# Antibody Fv variants against ribosomal protein bS18

The starting design was an antibody Fv with no reliably defined position on its target, the bacterial small ribosomal subunit protein bS18. All structures and binding changes described here were predicted by computation, not observed in experiments.

Target sequence: MNPRDRRKFKPCSFCADKIDDLDYKDTIRLKRYLTERGKIIPRRITGNCSFHQRILAQAVKKARENALISYIFEG

Starting design: VH: QVQLQESGPGLVKPSQTLSLTCSFSGFSLSDPGMDVGWIRQPSGKGLEWLAHILPYGEKDYNPSLKSRLTISKDTSKNQVSLKITSVTAADTAVYFCARSDLGRRGILDWGQGTLVTVSS VL: DIQMTQSTSSLSASVGDRVTITCRASQDVRNRVSWYQQKPGKAVKLLIYYASNLQSGVPSRFSGSGSGTDYTLTISSLQQEDFATYFCLQYYSFPITFGQGTKLEIK

Predicted complex (target, then binder):
């Protein structure tokens, strides 16, 4: 078996969980999609579909605006 | 099959640093939505969550213990470590390593636990 | 912090009984509740997640229900191997917190 032919299918976990909306107050869920610097992890790594990646971004922005998630730079 | 195994000192003297290591297999720390963390249970008492490290390096600590806790990972060894400084008898407990999916299912897999006793 | 309360610390039952264990949150936890089985000498086992979803490999006699602040684990026909301690977890808000446990004992 050629190792390069073993690409993983990584379905969107939000679709699998039938999530229609994302609560910006759910900081435990949101943090799992952030880097240590506080940036949102790209779709190619998470497997999120474009719809859920967009609602994730909106929820993270709203959580930051409400001081529920800190934004940390490690520069 | 997912497996987690705790390794610890068994006995630690008061004021010293308690060091724990979790070795695991059957999943990758780089998998999205997977974190590894520590829970403890004093004898005959309830469970207390201590800390988690997220796949991309972010860490969460129980605020009541945060000043004494350090969690770290070694991705190449599939290991996660916890240090607790300035231990007292109150830190005597069974310590569990656990794999979590806190955005979905909560805690998924637990190690068997390792007893740590703080005694002179 | 969100308090999770299991008002019953010990419960006696017989094989074949229907058993219900209740967990109450100090505030709405939006169904972010999971249930665990703990036996001496064995790893803690996830039974139910998101209030009502059965974890893969768990027998169908286990079920979960509830919403808001009140959540329930049910064992529809108790088996010999089900005698254990059961506890809930809320994972809606940091820090995540556990119920104190209910020890299910053979009558």
């Amino acid at each position: 078996m050629n190792p390069r032919d073993r690409r993983k299918f990584k379905p969107c976990s939000f679709c699998a969980d039938k999530i229609d909306d994302l609560d910006y107050k759910d900081t435990i869920r949101l943090k799992r999609y952030l880097t240590e610097r506080g940036k949102i992890i790209p779709r190619r790594i998470t497997g999120n579909c474009s719809f859920h990646q967009r609602i994730l971004a909106q929820a993270v922005k709203k959580a930051r605006e409400n001081a529920l998630i800190s934004y940390i730079f490690e520069g | 099959q997912v497996q987690l195994q705790e390794s610890g000192p068994g006995l630690v003297k008061p004021s010293q640093t308690l060091s724990l290591t979790c070795s695991f297999s059957g999943f990758s720390l780089s998998d999205p939505g997977m974190d590894v963390g520590w829970i403890r249970q004093p004898s005959g008492k309830g469970l207390e969550w201590l800390a988690h490290i997220l796949p991309y390096g972010e860490k969460d600590y129980n605020p009541s213990l945060k000043s004494r806790l350090t969690i770290s990972k070694d991705t190449s060894k599939n290991q996660v470590s916890l240090k607790i400084t300035s231990v007292t008898a109150a830190d005597t407990a069974v310590y569990f390593c656990a794999r979590s999916d806190l955005g979905r299912r909560g805690i998924l897999d637990w190690g068997q636990g390792t007893l740590v006793t703080v005694s002179s | 912090d969100i308090q999770m309360t299991q008002s019953t610390s010990s419960l006696s039952a017989s094989v074949g009984d229907r058993v219900t264990i209740t967990c109450r949150a100090s505030q709405d936890v939006r169904n972010r509740v999971s249930w665990y089985q703990q036996k001496p000498g064995k790893a803690v086992k996830l039974l139910i997640y998101y209030a009502s979803n059965l974890q893969s490999g768990v027998p169908s006699r286990f079920s979960g229900s509830g919403s808001g602040t009140d959540y329930t684990l049910t064992i529809s026909s108790l088996q010999q191997e089900d005698f254990a301690t059961y506890f809930c977890l809320q994972y809606y808000s940091f820090p995540i917190t556990f119920g104190q446990g209910t020890k299910l004992e053979i009558k």

Residues are numbered sequentially along each chain, not by an antibody convention. Each variant was made from, and compared with, the incumbent, the best design up to that point.

## 1. Light-chain Arg32Glu

Light-chain Arg32Glu left predicted affinity about the same. This charge reversal in CDR-L1 did not settle the Fv on the target, so neither side chain could be assigned contacts.

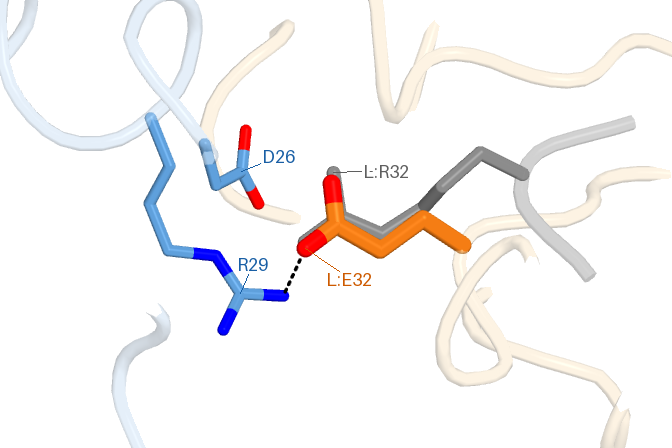
Light-chain Arg32Glu, with the old side chain in gray, the new one in orange, and target Asp26 and Arg29 in blue. In every panel, a dashed line is a polar contact in that particular model; the text goes by what most predictions agree on, which may be fewer bonds.

## 2. Heavy-chain Arg104Tyr

Heavy-chain Arg104Tyr was predicted to be harmless, without benefit. The new CDR-H3 ring lay against target Asp17, but that contact was not enough to displace the starting design.

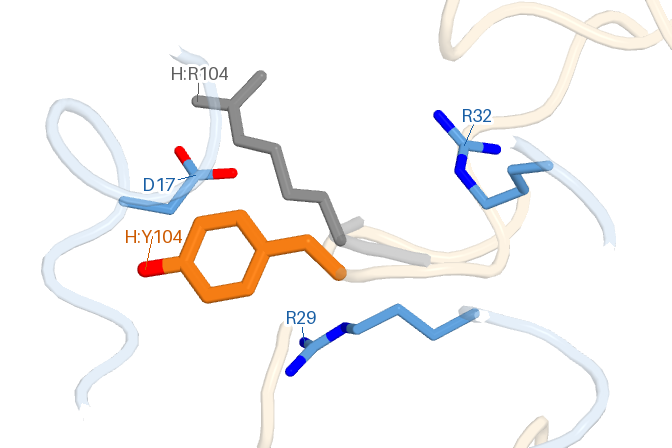
Heavy-chain Arg104Tyr with target Asp17, Arg29 and Arg32.

## 3. Light-chain Phe94Pro

Light-chain Phe94Pro was computed to be neutral. Proline removed an aromatic group and constrained the CDR-L3 backbone, while the placement of the Fv stayed uncertain.

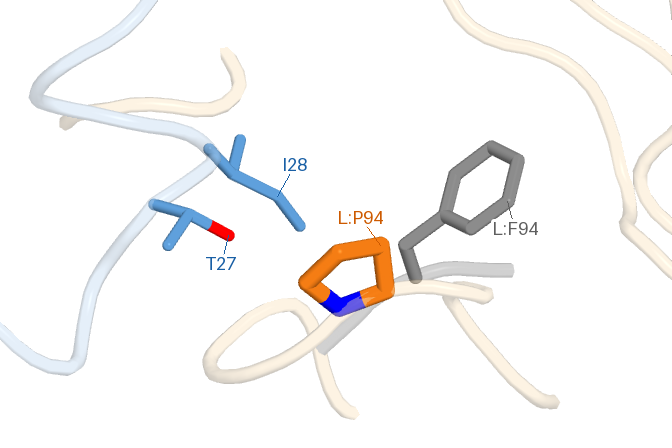
Light-chain Phe94Pro with target Thr27 and Ile28.

## 4. Heavy-chain Gly103Asp

With heavy-chain Gly103Asp, predicted affinity fell. Neither design had a dependable binding geometry, so contacts could not explain the loss. CDR-H3 may have needed the small size or backbone freedom of glycine here.

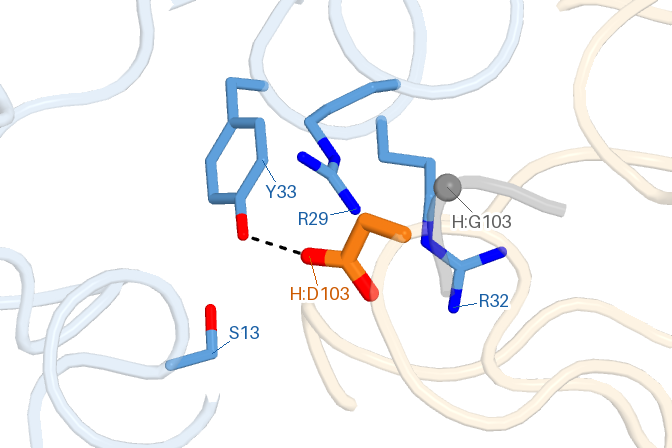
Heavy-chain Gly103Asp with target Ser13, Arg29, Arg32 and Tyr33.

## 5. Heavy-chain Asp101Trp

The heavy-chain Asp101Trp variant was predicted to bind about as tightly as the incumbent. Tryptophan can stack against arginine, but this CDR-H3 ring only grazed target Arg32.

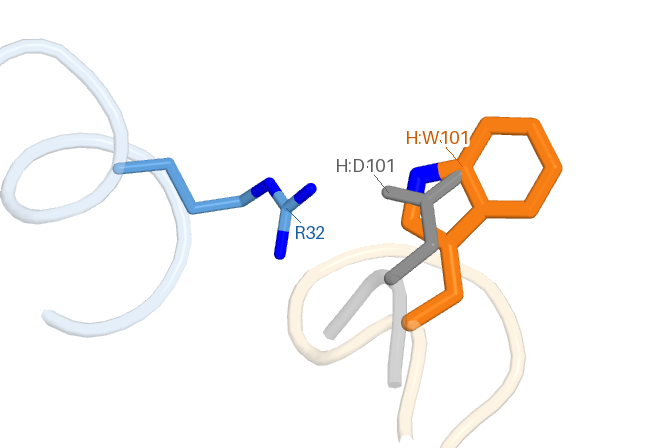
Heavy-chain Asp101Trp with target Arg32.

## 6. Heavy-chain Leu102Asn + light-chain Phe94Ala

Heavy-chain Leu102Asn + light-chain Phe94Ala made little difference to predicted affinity. The pair removed hydrophobic surface from CDR-H3 and CDR-L3, and the complex remained poorly defined. The starting design was still the incumbent.

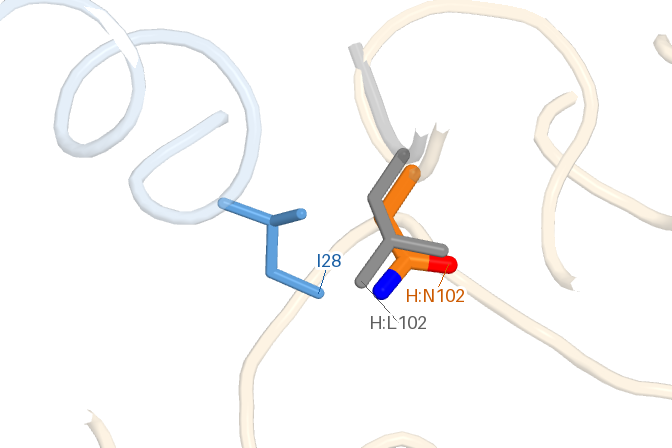
Heavy-chain Leu102Asn with target Ile28.

## 7. Heavy-chain Tyr56Ile

Heavy-chain Tyr56Ile was predicted to improve binding and was carried forward. The Fv now took a defined position, with this CDR-H2 isoleucine resting against target Glu36. The smaller, branched side chain may have fitted the aliphatic part of the glutamate, although the earlier tyrosine had no reliable contacts for comparison.

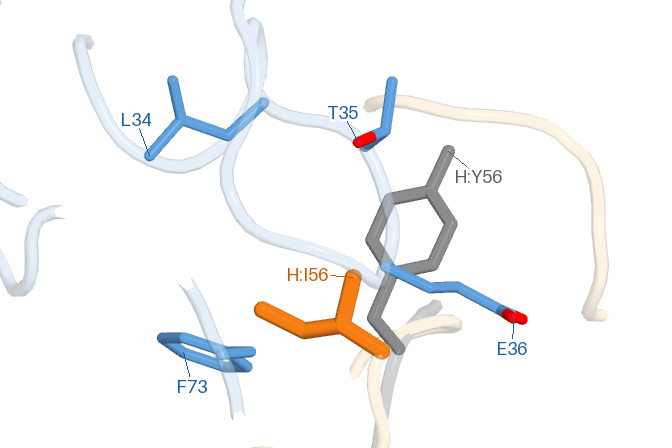
Heavy-chain Tyr56Ile with target Leu34, Thr35, Glu36 and Phe73, the old binder superimposed on the new pose.

## 8. Heavy-chain Ile56Tyr + light-chain Tyr50Phe

The variant bearing heavy-chain Ile56Tyr + light-chain Tyr50Phe was predicted to bind more weakly and was discarded. In the incumbent, heavy-chain Ile56 had contacted target Glu36, and light-chain Tyr50 in CDR-L2 had contacted target Ile19. The variant no longer had a clear placement. Undoing the previous gain was a plausible cause, but its effect could not be separated from the loss of the light-chain hydroxyl.

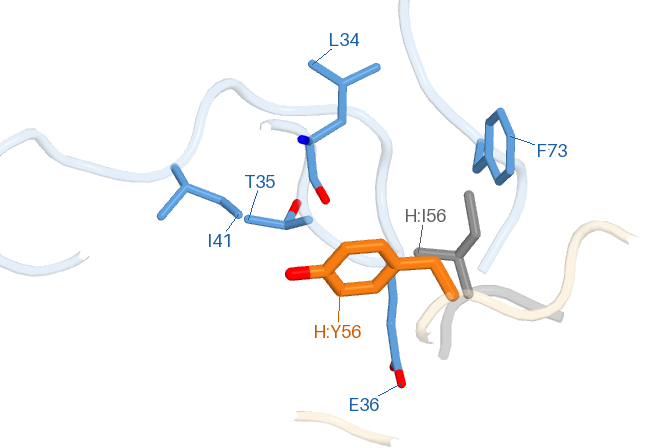
Heavy-chain Ile56Tyr with target Leu34, Thr35, Glu36, Ile41 and Phe73, the variant superimposed on the earlier design's pose.

## 9. Heavy-chain Gly33Gln

Predicted affinity rose with heavy-chain Gly33Gln, which joined heavy-chain Ile56 in the incumbent. The CDR-H1 glycine had only brushed target Arg32. Glutamine packed against that arginine and hydrogen-bonded to its backbone, while the glutamine's own backbone also bonded to the same residue. A longer polar side chain probably helped by reaching a partner that glycine could not. Elsewhere, light-chain Tyr92 gained contact with target Asp23.

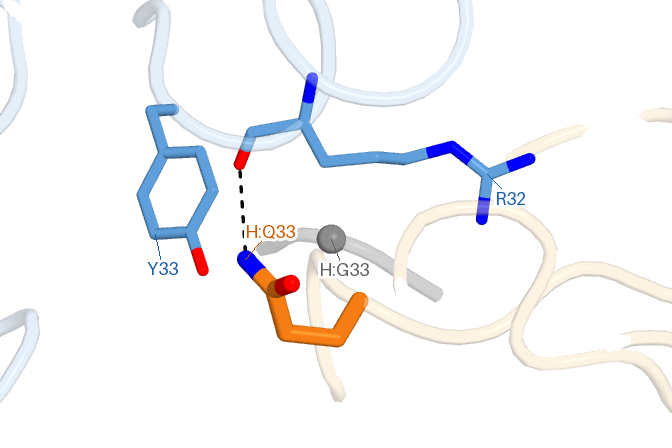
Heavy-chain Gly33Gln with target Arg32 and Tyr33.

## 10. Heavy-chain Ile56Tyr + Glu58Tyr

Heavy-chain Ile56Tyr + Glu58Tyr was computed to be strongly favorable, and both replacements were kept. The Fv shifted on the target. Whereas heavy-chain Ile56 had met target Glu36, the restored tyrosine lay against target Tyr33, Ile41, Ile45 and Thr46, a largely hydrophobic patch suited to an aromatic ring. Heavy-chain Glu58 had scarcely reached target Lys31. Its replacement packed against target Lys31, Leu34 and Gly38 and formed a backbone-to-backbone hydrogen bond with that leucine.

More of CDR-H2 engaged, with heavy-chain Leu54, Pro55 and Lys59 contacting target Lys31, Arg32 and Glu36, respectively. In exchange, heavy-chain Gln33 lost its bond to the backbone of target Arg32, heavy-chain Arg104 left target Ser13, and light-chain Arg30 lost a salt bridge to target Asp21.

Neither replacement could be credited alone. Because heavy-chain Tyr56 had also been present in poorly placed designs, its value apparently depended on context, perhaps on heavy-chain Tyr58, Gln33 or both.

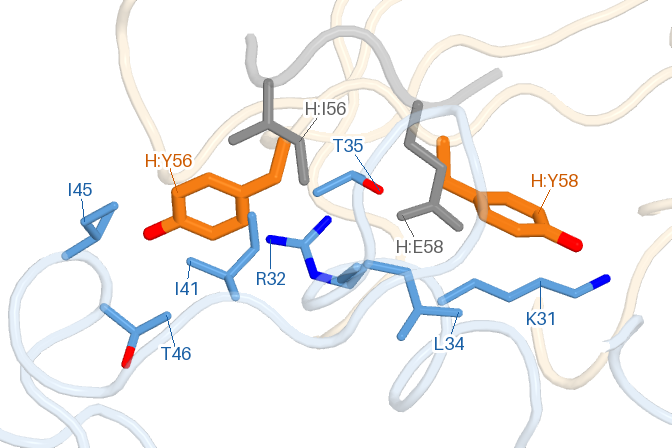
Heavy-chain Ile56Tyr + Glu58Tyr with target Lys31, Arg32, Leu34, Thr35, Ile41, Ile45 and Thr46, the old binder superimposed on the new pose.

## 11. Heavy-chain Tyr56Asp

Heavy-chain Tyr56Asp was predicted to impair binding severely and was rejected. The ring's contacts with the hydrophobic patch gave way to a hydrogen bond from aspartate to the backbone of target Glu36. As the Fv moved, heavy-chain Leu54, Pro55 and Tyr58 lost their packing against target Lys31, Arg32 and Leu34, respectively.

New CDR-H1 contacts did not compensate: heavy-chain Asp31 formed a salt bridge and Gln33 a hydrogen bond with target Lys10, while heavy-chain Pro32 met target Ile41. A short, charged side chain was probably a poor match for the patch, and the wider disruption suggested that tyrosine had anchored CDR-H2.

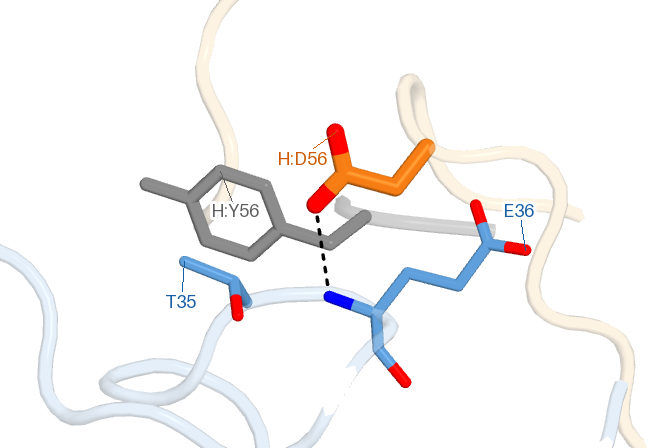
Heavy-chain Tyr56Asp with target Thr35 and Glu36, the old binder superimposed on the new pose.

## 12. Heavy-chain Lys59Ile

Predicted affinity held roughly steady with heavy-chain Lys59Ile, so lysine was retained. Isoleucine preserved the packing against target Glu36 but gave up the salt bridge, suggesting that this CDR-H2 charge pair added little net benefit.

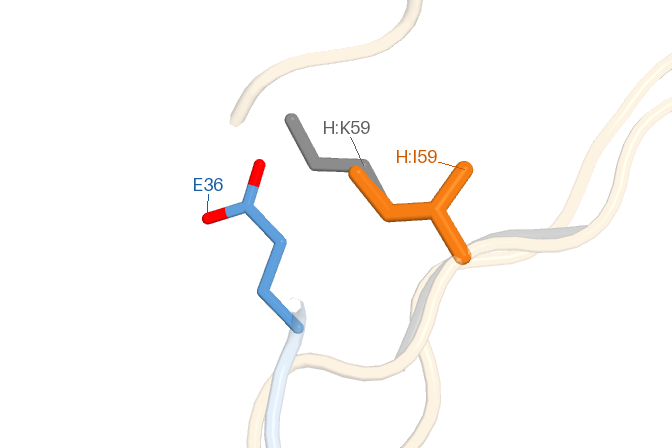
Heavy-chain Lys59Ile with target Glu36.

## 13. Heavy-chain Asp101Glu

Heavy-chain Asp101Glu was computed to be neutral and was not adopted. Aspartate had formed a salt bridge with target Arg32, whereas the longer glutamate made only marginal contact. Conserving the charge thus did not conserve the interaction, which appeared dispensable.

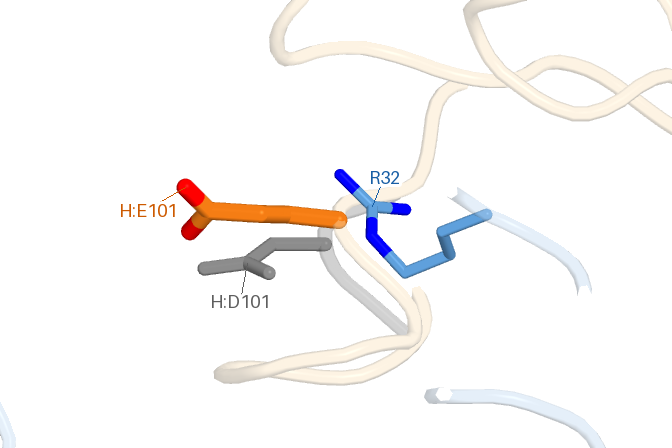
Heavy-chain Asp101Glu with target Arg32.

## 14. Heavy-chain Ile107Lys

Heavy-chain Ile107Lys was predicted to be neither helpful nor harmful, and the incumbent stood. Neither side chain at this CDR-H3 position made sustained contact with the target. Nevertheless, heavy-chain Asp35 and Asp101 lost their salt bridges to target Arg32. New packing of heavy-chain Arg104 against target Arg32, and of light-chain Tyr92 against target Asp23, may have offset any cost.

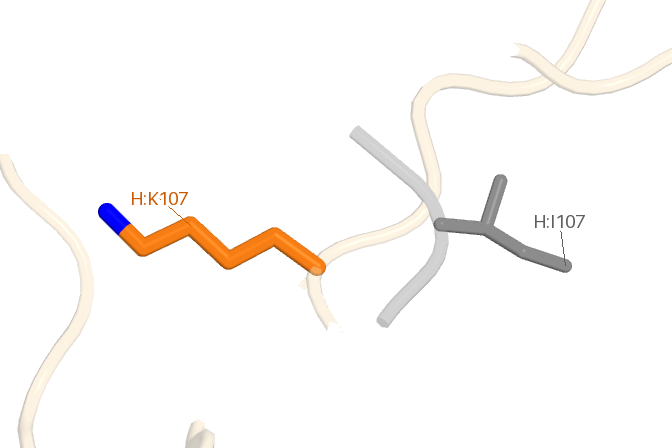
Heavy-chain Ile107Lys, with no target residue near enough to be drawn.

## 15. Heavy-chain Pro55Glu + light-chain Ser93Trp

Heavy-chain Pro55Glu + light-chain Ser93Trp left predicted affinity essentially unchanged, and neither was kept. In CDR-H2, proline's packing against target Arg32 was exchanged for salt bridges to target Lys10 and Arg32. In CDR-L3, serine had skimmed target Thr27 and Ile28, whereas tryptophan lay against target Leu68. Heavy-chain Gln33 lost the hydrogen bond from its backbone to target Arg32. Gains and losses may have cancelled, but the individual effects were unresolved.

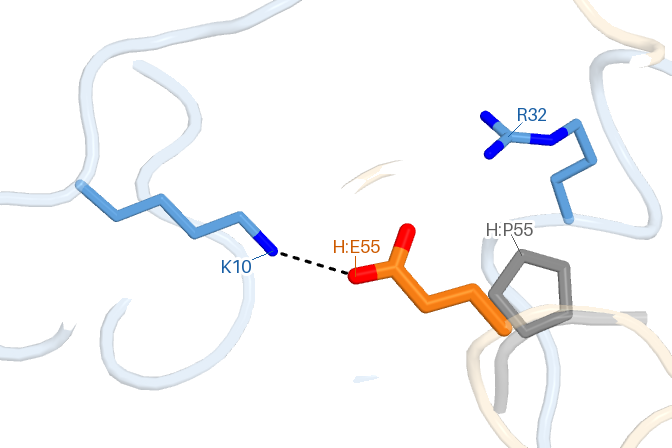
Heavy-chain Pro55Glu with target Lys10 and Arg32.

## The final design and what the target favored

The best design was variant 10, which was predicted to bind far more tightly than the start, through a confidently modelled interface. Its net change was heavy-chain Gly33Gln + Glu58Tyr, since heavy-chain position 56 had returned to tyrosine.

Final design: VH: QVQLQESGPGLVKPSQTLSLTCSFSGFSLSDPQMDVGWIRQPSGKGLEWLAHILPYGYKDYNPSLKSRLTISKDTSKNQVSLKITSVTAADTAVYFCARSDLGRRGILDWGQGTLVTVSS VL: DIQMTQSTSSLSASVGDRVTITCRASQDVRNRVSWYQQKPGKAVKLLIYYASNLQSGVPSRFSGSGSGTDYTLTISSLQQEDFATYFCLQYYSFPITFGQGTKLEIK

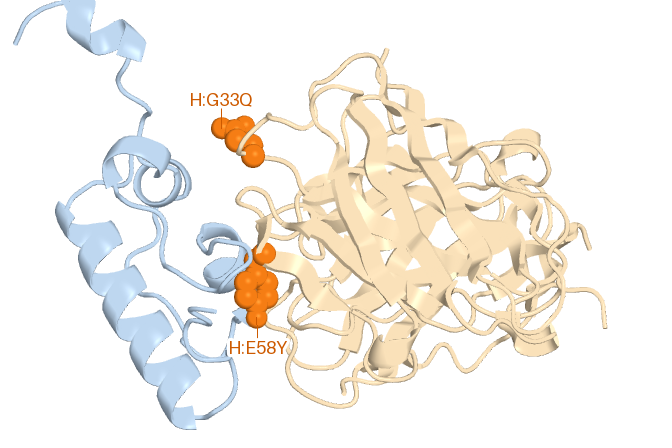
The whole final complex, with the target in pale blue, the binder in pale orange and side chains that differ from the start as orange spheres.

The predictions favored an interface built around aromatic packing by CDR-H2. Heavy-chain Tyr56 covered target Tyr33, Ile41, Ile45 and Thr46, while heavy-chain Tyr58 lay along target Lys31, Leu34 and Gly38. Nonpolar heavy-chain Leu54 and Pro55 packed beside them. At heavy-chain position 33, polar glutamine next to target Arg32 was preferred to glycine, although that comparison preceded the shift in pose.

Around this core, heavy-chain Leu102 and light-chain Phe94 gave target Ile28 hydrophobic partners. Heavy-chain Asp35 and Asp101 paired with target Arg32, heavy-chain Asp60 with target Lys31, and light-chain Arg30 and Arg32 with target Asp23 and Asp26, respectively. Most of these were not varied in the final pose, so their individual worth remained uncertain.

The predictions argued against aspartate at heavy-chain position 56 and, in the starting design, in place of heavy-chain Gly103, whose backbone ultimately bonded to target Arg29. Several variants gained or lost salt bridges to target Arg32 or Glu36 with little computed effect. On balance, the predictions favored preserving the paired tyrosines and their surrounding packing over adding more charge pairs.